# Mutations in an antibody Fv directed at a Paenibacillus DUF2642 protein

The target is a DUF2642 domain-containing protein from Paenibacillus.

Target sequence: MIEELRIAAMYHQRVILTLQDGDLITGVVEMSTDPTRVKIRCIDGLVWVPYEDIVNVNRLITLH

Starting Fv, with each chain numbered sequentially: VH: QVQLVQSGAEVKKPGASVKVSCKGSGYSSTTSLIHWVRQAPGQRLEWIGEINTKYGVALYNQKFKGRVTLTVDISASTAYMELSSLRSEDTAVYYCARFVYDGGGVEYIWGQGTLVTVSS VL: DVVMTQSPLSLPVTPGEPASISCRSSQSLVFSKGPRELNWYLQKPGQSPQLLIYGVSKRASGVPDRFSGSGSGTDFTLKISRVEAEDVGVYYCMQNLQEPKTFGQGTKVEIK

This is the structural model for those sequences.
């Protein structure tokens, strides 16, 4: 999971994160120095999500 | 329906602080962001910052560095913006706003605004 | 900071006619793999702003289809295909790609 997010940040990939409470977050992973959270650029702002809250990562290949 | 209700108008002297509240719902959601924006008389809108209401992580416009603090009380479903060392140019209507996504559409909900007047 | 420049700043309109508002950014808003972050807001007289368009061209919930957004790079346009009396107010563009988020000066649309 953390390695998958690291790859997504490296390639500026769009992801869907599934969280422990069932919430979904869609956004672009950005590089961050925070060792405990992933930085996601969503449509309305930046969200830092603790890795411990993430249960699934889906990296999107988009032709849009 | 989601609504954002802000605290009432404030009159302050230069050098004082003001704390504006923004009561809403859904603040336990991971994607819930509260934005703070102000509009001085006859001026364009100005972004102050944003805060994630679940995790309490704030991002600030550097123009306000050291003078603004964004906080949230999840149990009270209330976000706060505190602006210190007030100056006359801080006289403005202050808005909170949030993005709402319900799967079928996108909406950006604004509070009613809070007038802060700074005068001697 | 990214400077957003709107034109015209004042736009008198006749109901039933089309209208167009331009917004230009001082830096490209193209993100190599992310959404383009250009929004349009309407502030009707005596009201809080309301979102019309997000992501350059996507209409917010409840916004009539007479509103459309377009553009790329540094040049963006809001079009109203047939202006109605309820469309009066000040229109703002906003970039949401780079911090701080910044707004244009506003375009005041009014019935002539």
């Amino acid at each position: 999971m953390i390695e998958e997010l690291r790859i997504a940040a490296m390639y500026h990939q769009r992801v869907i994160l599934t969280l422990q409470d069932g919430d979904l977050i869609t956004g672009v992973v950005e590089m961050s120095t925070d060792p405990t959270r992933v930085k996601i650029r969503c449509i309305d702002g930046l969200v830092w999500v603790p890795y411990e809250d993430i249960v699934n990562v889906n990296r999107l290949i988009t032709l849009h | 329906q989601v609504q954002l209700v802000q605290s009432g108008a404030e009159v302050k002297k230069p050098g004082a602080s003001v704390k504006v509240s923004c009561k809403g719902s859904g603040y336990s959601s991971t994607t819930s962001l509260i934005h703070w924006v102000r509009q001085a008389p006859g001026q364009r809108l100005e972004w102050i910052g944003e805060i994630n209401t679940k995790y309490g992580v704030a991002l600030y416009n550097q123009k306000f560095k050291g003078r603004v603090t964004l906080t949230v009380d999840i149990s009270a479903s209330t976000a706060y913006m505190e602006l210190s060392s007030l100056r006359s140019e801080d006289t403005a209507v202050y808005y909170c706003a949030r993005f709402v996504y319900d799967g079928g559409g996108v909406e950006y909900i604004w509070g009613q605004g809070t007038l802060v007047t700074v005068s001697s | 900071d990214v400077v957003m420049t709107q034109s015209p700043l004042s736009l008198p309109v006749t109901p039933g006619e089309p209208a167009s508002i331009s917004c230009r950014s001082s830096q490209s808003l193209v993100f190599s793999k992310g959404p383009r972050e250009l929004n349009w807001y309407l502030q009707k007289p005596g009201q809080s702003p309301q979102l019309l368009i997000y992501g350059v061209s996507k209409r917010a919930s409840g916004v009539p289809d007479r509103f459309s957004g377009s553009g790329s790079g540094t040049d963006f346009t809001l079009k109203i295909s047939r202006v109605e009396a309820e469309d009066v107010g000040v229109y703002y563009c906003m970039q949401n790609l780079q911090e701080p988020k910044t707004f244009g000066q506003g375009t005041k649309v009014e019935i002539k």

All structures and binding effects described here are computed, not measured.

## Trial 1: light K101->Y

Light K101, in CDR-L3, only grazes target D44 and G45. With tyrosine here, binding is predicted to stay about the same. The tyrosine hydrogen-bonds to target R41, apparently for little net gain. The starting design remains the template, the best design so far, on which the next trial is built.

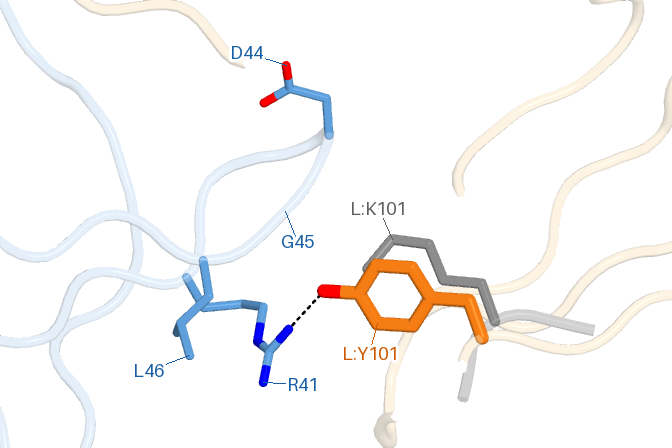
Light K101->Y beside target R41, D44 and G45, with the old side chain gray, the new one orange and target residues blue. Here and below, any dashes link polar atoms that lie close in one sampled model; only those that persist from model to model count as bonds in the text.

## Trial 2: heavy Y55->R

Heavy Y55, in CDR-H2, rests against target P50 and D53 and hydrogen-bonds to the latter. Arginine is predicted to destabilize the complex severely. No reliable bound structure emerges, which suggests that a charge complementary to target D53 cannot make up for the ring's packing.

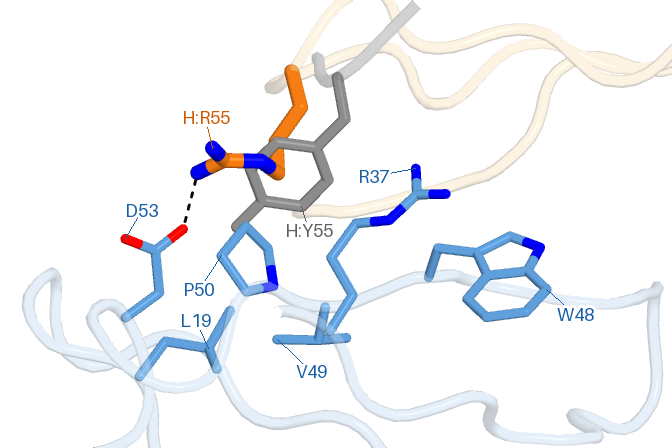
Heavy Y55->R near target W48, P50 and D53.

## Trial 3: heavy T30->Y, light P35->W and light K101->T

Heavy T30, in CDR-H1, touches target L19 and I25 and hydrogen-bonds to D23. Light P35, in CDR-L1, brushes target V28, as light K101 does target D44 and G45. Together the mutations are expected to reduce affinity sharply. The variant cannot be placed with confidence; two bulky rings may crowd the interface, but no single mutation can be blamed.

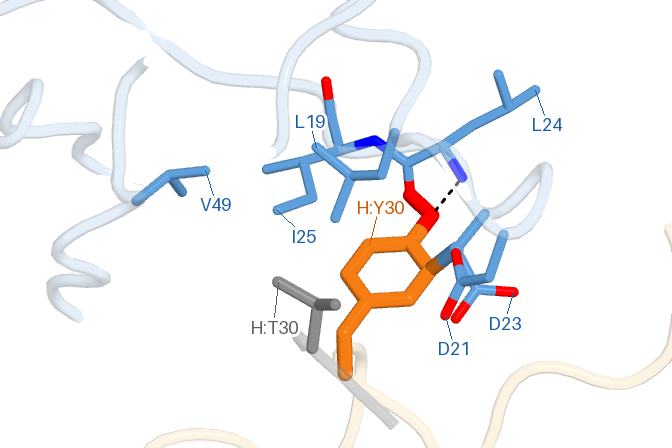
Heavy T30->Y among target L19, D23 and I25.

## Trial 4: heavy S29->D, L33->I and F99->Y

In CDR-H1, heavy S29 skims target D23, while heavy L33 lies against target D44, G45 and V47. Heavy F99, in CDR-H3, covers target I43 and D44. The modelled interaction gets much weaker, and its geometry is uncertain. Added negative charge near target D23 or disturbed packing around D44 could be responsible.

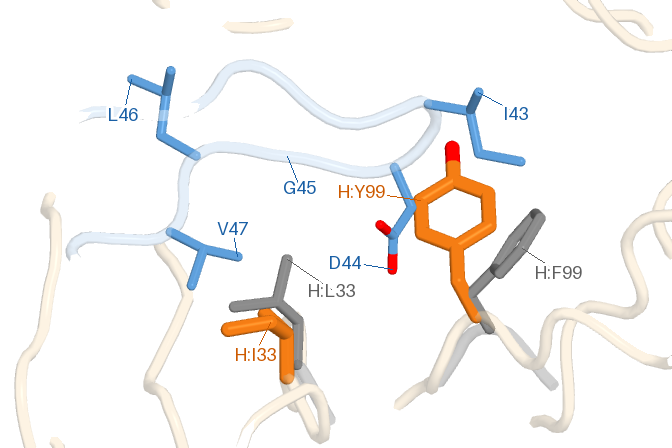
Heavy L33->I and F99->Y, overlaid on the template's pose, with target I43, D44, G45 and V47.

## Trial 5: heavy Y55->A

Alanine removes both the ring that meets target P50 and the hydroxyl available to target D53. This is predicted to impair binding greatly. No dependable pose is found, but since alanine adds neither bulk nor charge, the loss of tyrosine's contacts is the likely cause.

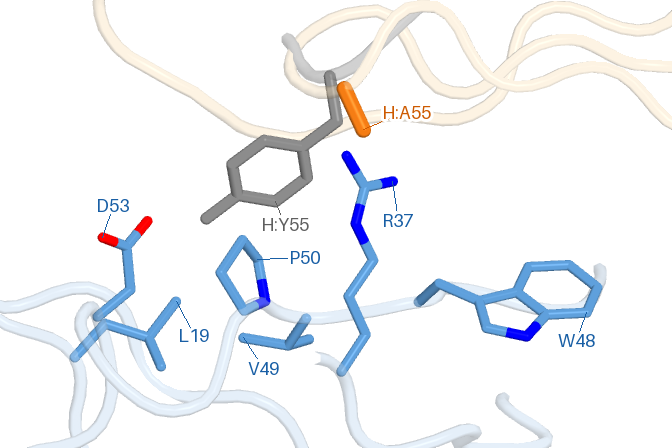
Heavy Y55->A, superimposed on the template's pose, near target P50 and D53.

## Trial 6: heavy S29->K

Heavy S29 makes only glancing contact with target D23. Lysine is expected to enhance affinity, and this variant becomes the template. The new side chain also scarcely reaches target D23, so direct contacts do not explain the gain. Longer-range attraction to the carboxylate is one possibility.

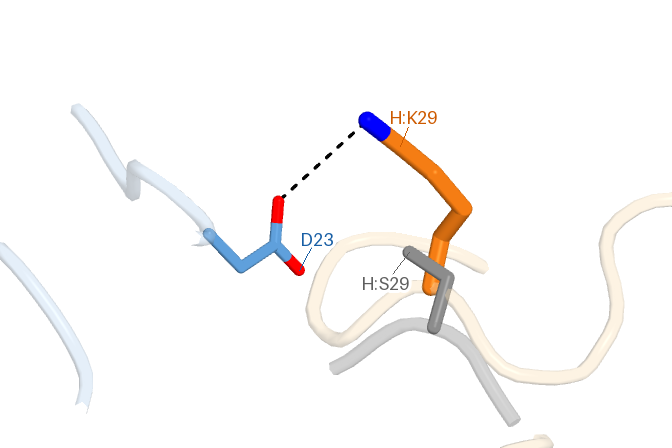
Heavy S29->K next to target D23.

## Trial 7: heavy Y55->N

In the new template, heavy Y55 still leans on target P50 and hydrogen-bonds to D53. Asparagine makes the modelled interaction far weaker and leaves no trustworthy pose. Its amide can form hydrogen bonds, but probably lacks the reach and flat surface that tyrosine supplies.

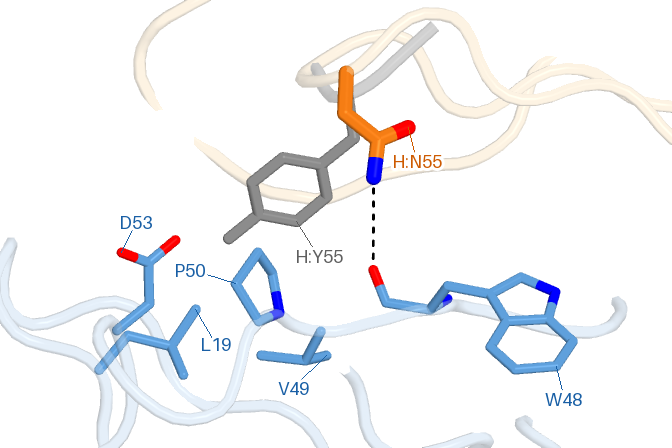
Heavy Y55->N with target V49, P50 and D53.

## Trial 8: light R36->N

Light R36, in CDR-L1, lies along target R41, C42 and I43, hydrogen-bonding to the backbone of the last two. Predicted affinity is essentially unchanged with asparagine, and the template keeps arginine. The shorter residue makes no lasting target contact, which implies that the arginine's interactions contribute little on balance.

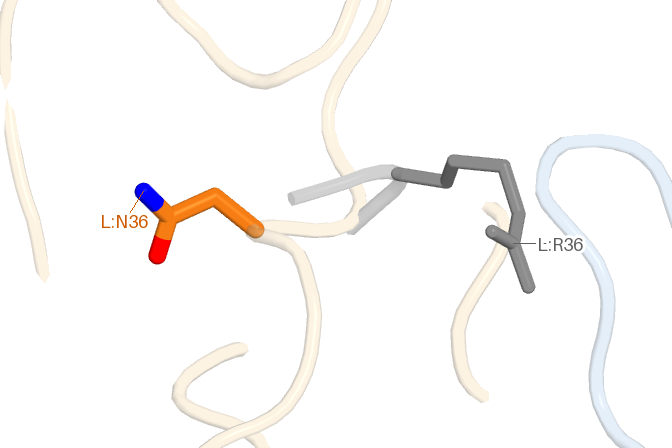
Light R36->N, with the template laid onto the variant's pose and no target residue near enough to draw.

## Trial 9: heavy T31->I, heavy H35->W and light S32->H

In CDR-H1, heavy T31 touches target I25, and heavy H35 hydrogen-bonds to the backbone and side chain of target D44. Light S32, in CDR-L1, has no consistent target partner. The combination is predicted to destabilize the complex greatly, and the new contacts cannot be assigned. Tryptophan may be too large for the histidine's polar site, although its effect is not isolated.

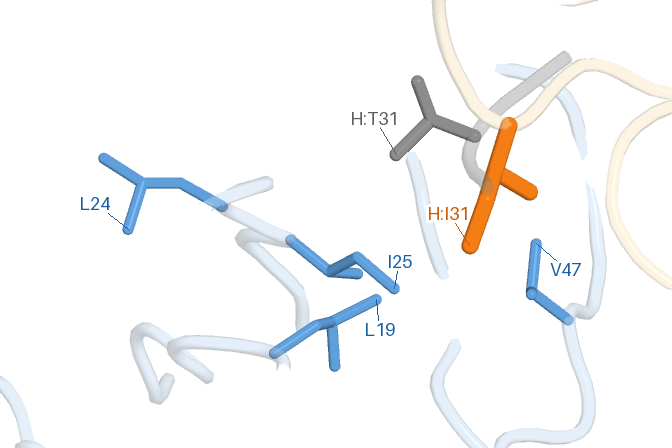
Heavy T31->I near target L19, I25 and V47.

## Trial 10: light E37->Y

Light E37, in CDR-L1, makes no persistent contact with the target. Tyrosine is predicted to improve binding and joins heavy K29 in the template. It packs against target R41, a plausible source of the gain because aromatic rings pair well with arginine. Elsewhere, heavy T31 takes over hydrogen bonding to target D23 from heavy T30, which also leaves target L19, and heavy H35 gains packing against target D44.

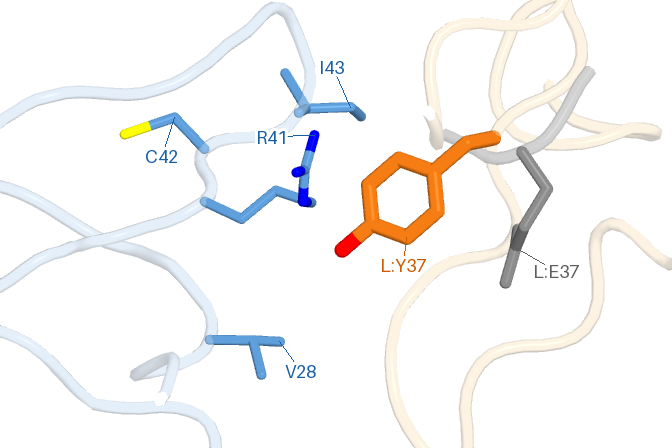
Light E37->Y beside target R41, C42 and I43.

## Trial 11: light P35->V, Y54->F and K101->P

Light P35 now rests on target R14, the framework residue light Y54 meets target I43, and light K101 brushes target D44 and G45. Affinity is expected to fall steeply with these three mutations. No convincing complex is obtained. Removing one proline and adding another may reshape the loops, though the lost hydroxyl could also matter.

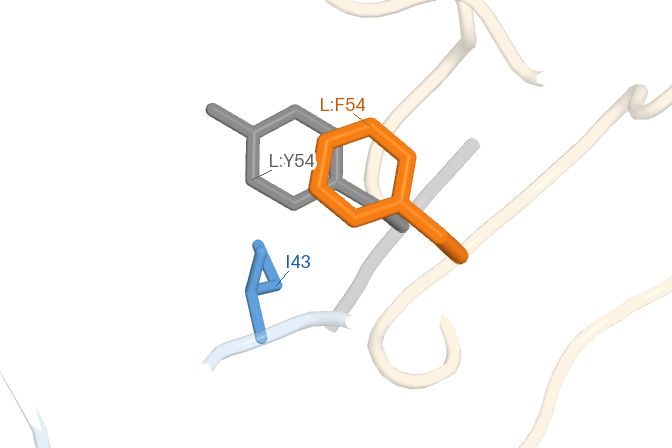
Light Y54->F next to target I43.

## Trial 12: heavy V57->E

Heavy V57, in CDR-H2, is in marginal contact with target R37 and W48. The modelled interaction is about as strong with glutamate, so the template retains valine. A salt bridge forms to target R37, but the cost of stripping water from the charges may cancel its benefit.

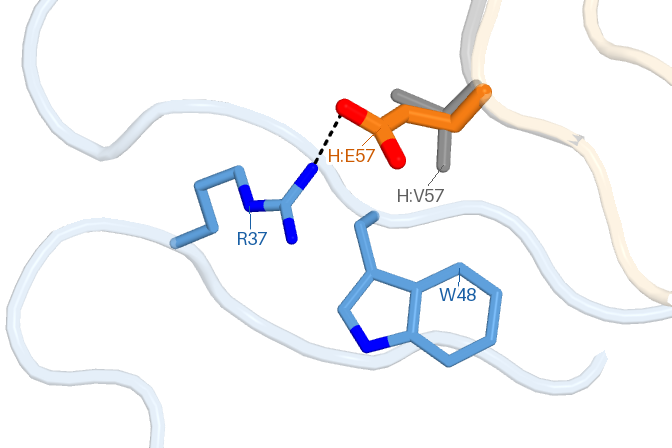
Heavy V57->E with target R37 and W48.

## Trial 13: light Y37->I, N96->I and L97->W

Light Y37 packs against target R41. In CDR-L3, light N96 and L97 hydrogen-bond to that arginine through their backbones, and light N96 also bonds to the backbone of target I43. The set is predicted to impair binding and is not kept.

Light W97 preserves its backbone bond and adds packing against target R41. However, light I37 has no stable target contact, and light I96 only skims the surface. These losses probably outweigh anything the tryptophan adds.

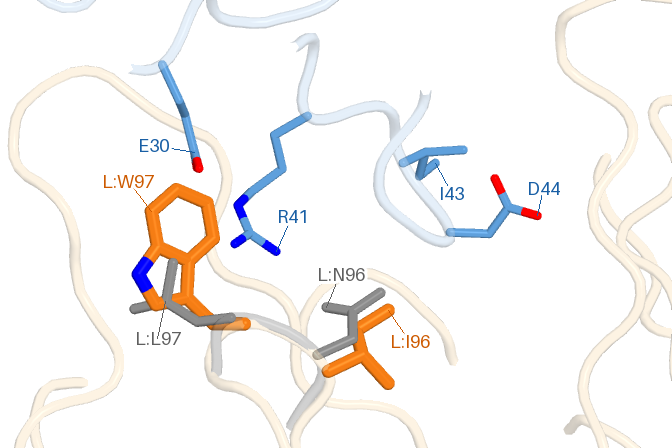
Light N96->I and L97->W near target R41, I43 and D44.

## Trial 14: heavy K29->S, heavy S32->N and light K101->Y

Heavy K29 grazes target D23, its CDR-H1 neighbour heavy S32 has no regular target contact, and light K101 lightly touches target D44 and G45. Together the mutations are predicted to stabilize the complex. All three enter the template, returning heavy position 29 to serine.

Heavy N32 hydrogen-bonds to target D23, while light Y101 and heavy E50 pack against target G45. Heavy T31 leaves target D23 and I25 to pack against and hydrogen-bond to D44. The gain may come from this rearrangement as a whole; light K101->Y alone was neutral in the starting design.

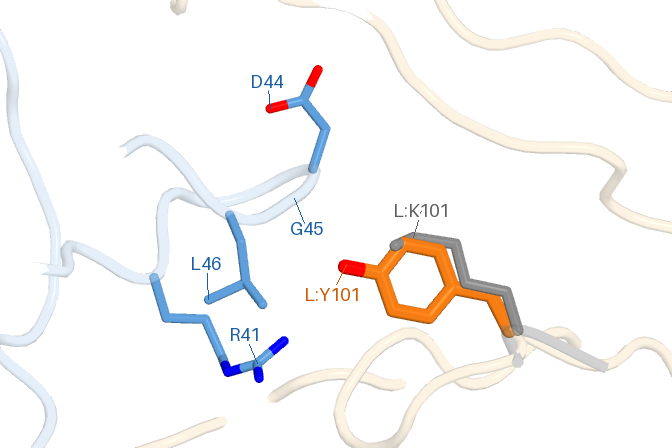
Light K101->Y among target R41, D44, G45 and L46.

## Trial 15: heavy K54->E, light F31->Q and light N96->D

Heavy K54, in CDR-H2, forms salt bridges with target D21 and D23 and touches L19. Light F31, in CDR-L1, sits against target H12, and light N96 hydrogen-bonds to target R41 and I43. These mutations are expected to reduce affinity drastically. The binding geometry is unresolved, but repulsion between the new carboxylates and the target's aspartates is a reasonable suspect, as is the lost aromatic contact.

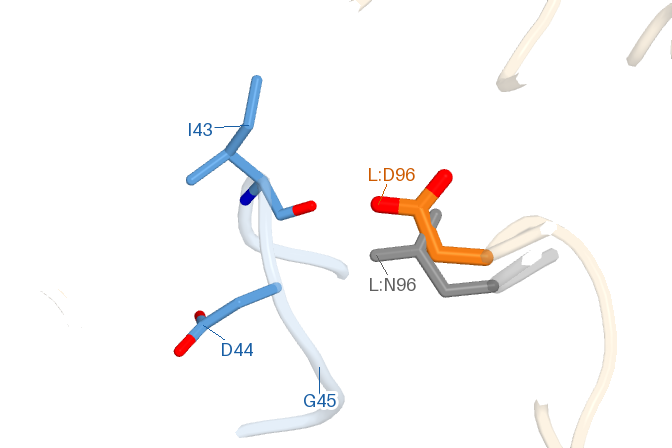
Light N96->D, placed on the template's pose, beside target I43, D44 and G45.

## Trial 16: heavy T31->D

Heavy T31 nestles against target D44 and hydrogen-bonds to it. With aspartate the modelled interaction gets far weaker, so threonine stays. No pose is well supported, though a carboxylate here would probably be repelled by target D44 and D23.

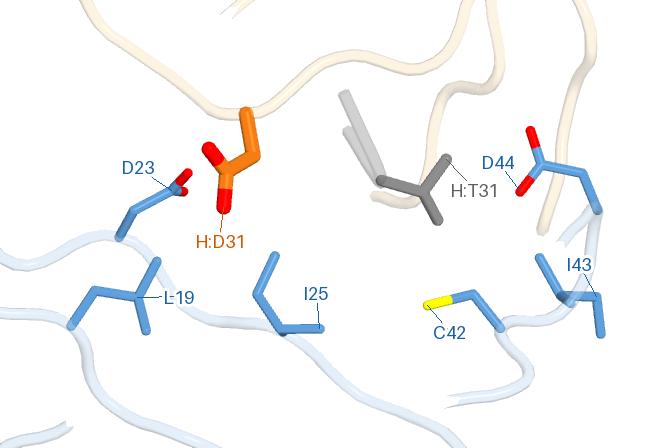
Heavy T31->D, overlaid on the template's pose, with target D23, I25 and D44.

## Heavy S32->N, light E37->Y and light K101->Y together

The best design overall is the template from trial 14: VH: QVQLVQSGAEVKKPGASVKVSCKGSGYSSTTNLIHWVRQAPGQRLEWIGEINTKYGVALYNQKFKGRVTLTVDISASTAYMELSSLRSEDTAVYYCARFVYDGGGVEYIWGQGTLVTVSS VL: DVVMTQSPLSLPVTPGEPASISCRSSQSLVFSKGPRYLNWYLQKPGQSPQLLIYGVSKRASGVPDRFSGSGSGTDFTLKISRVEAEDVGVYYCMQNLQEPYTFGQGTKVEIK

Its three net mutations are predicted to improve binding greatly over the start. The modelled interface is of moderate confidence.

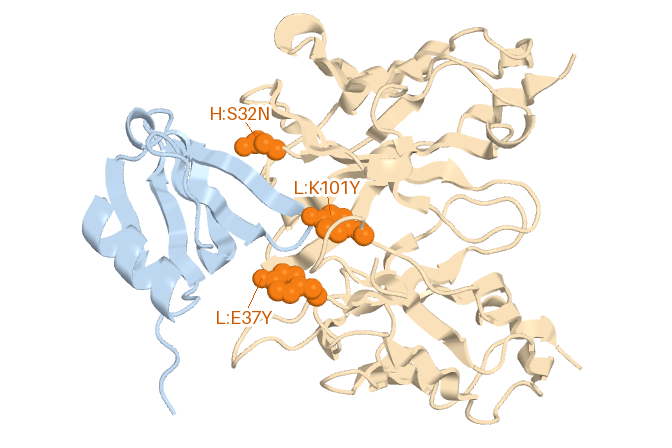
The whole final complex, with the target pale blue, the binder pale orange and side chains that differ from the start as orange spheres.

## What this target wants from a binder

The predictions favor a binder that surrounds target R41 through V47, including the loop at I43 and D44. Heavy L33, heavy F99, light Y54 and light Y101 supply hydrophobic or aromatic packing, while heavy T31, H35 and E50 and light N96 supply hydrogen bonds. Target R41 is met by an aromatic ring at light position 37, a carboxylate at light E99 and the CDR-L3 backbone.

Beyond this segment, the models prefer tyrosine at heavy position 55, against target P50 and D53, over arginine, alanine or asparagine. Target D21 and D23 appear to suit positive or neutral hydrogen-bond donors, such as heavy K54 and N32. Light position 36 and heavy position 57 each tolerate the one substitution tried.

The clearest things to avoid are losing heavy Y55 and placing aspartate at heavy position 31. Other acidic residues near the target's aspartates, bulky rings in CDR-H1, proline changes in the light loops and replacement of light N96 also look unfavorable, although that evidence comes only from combined mutations.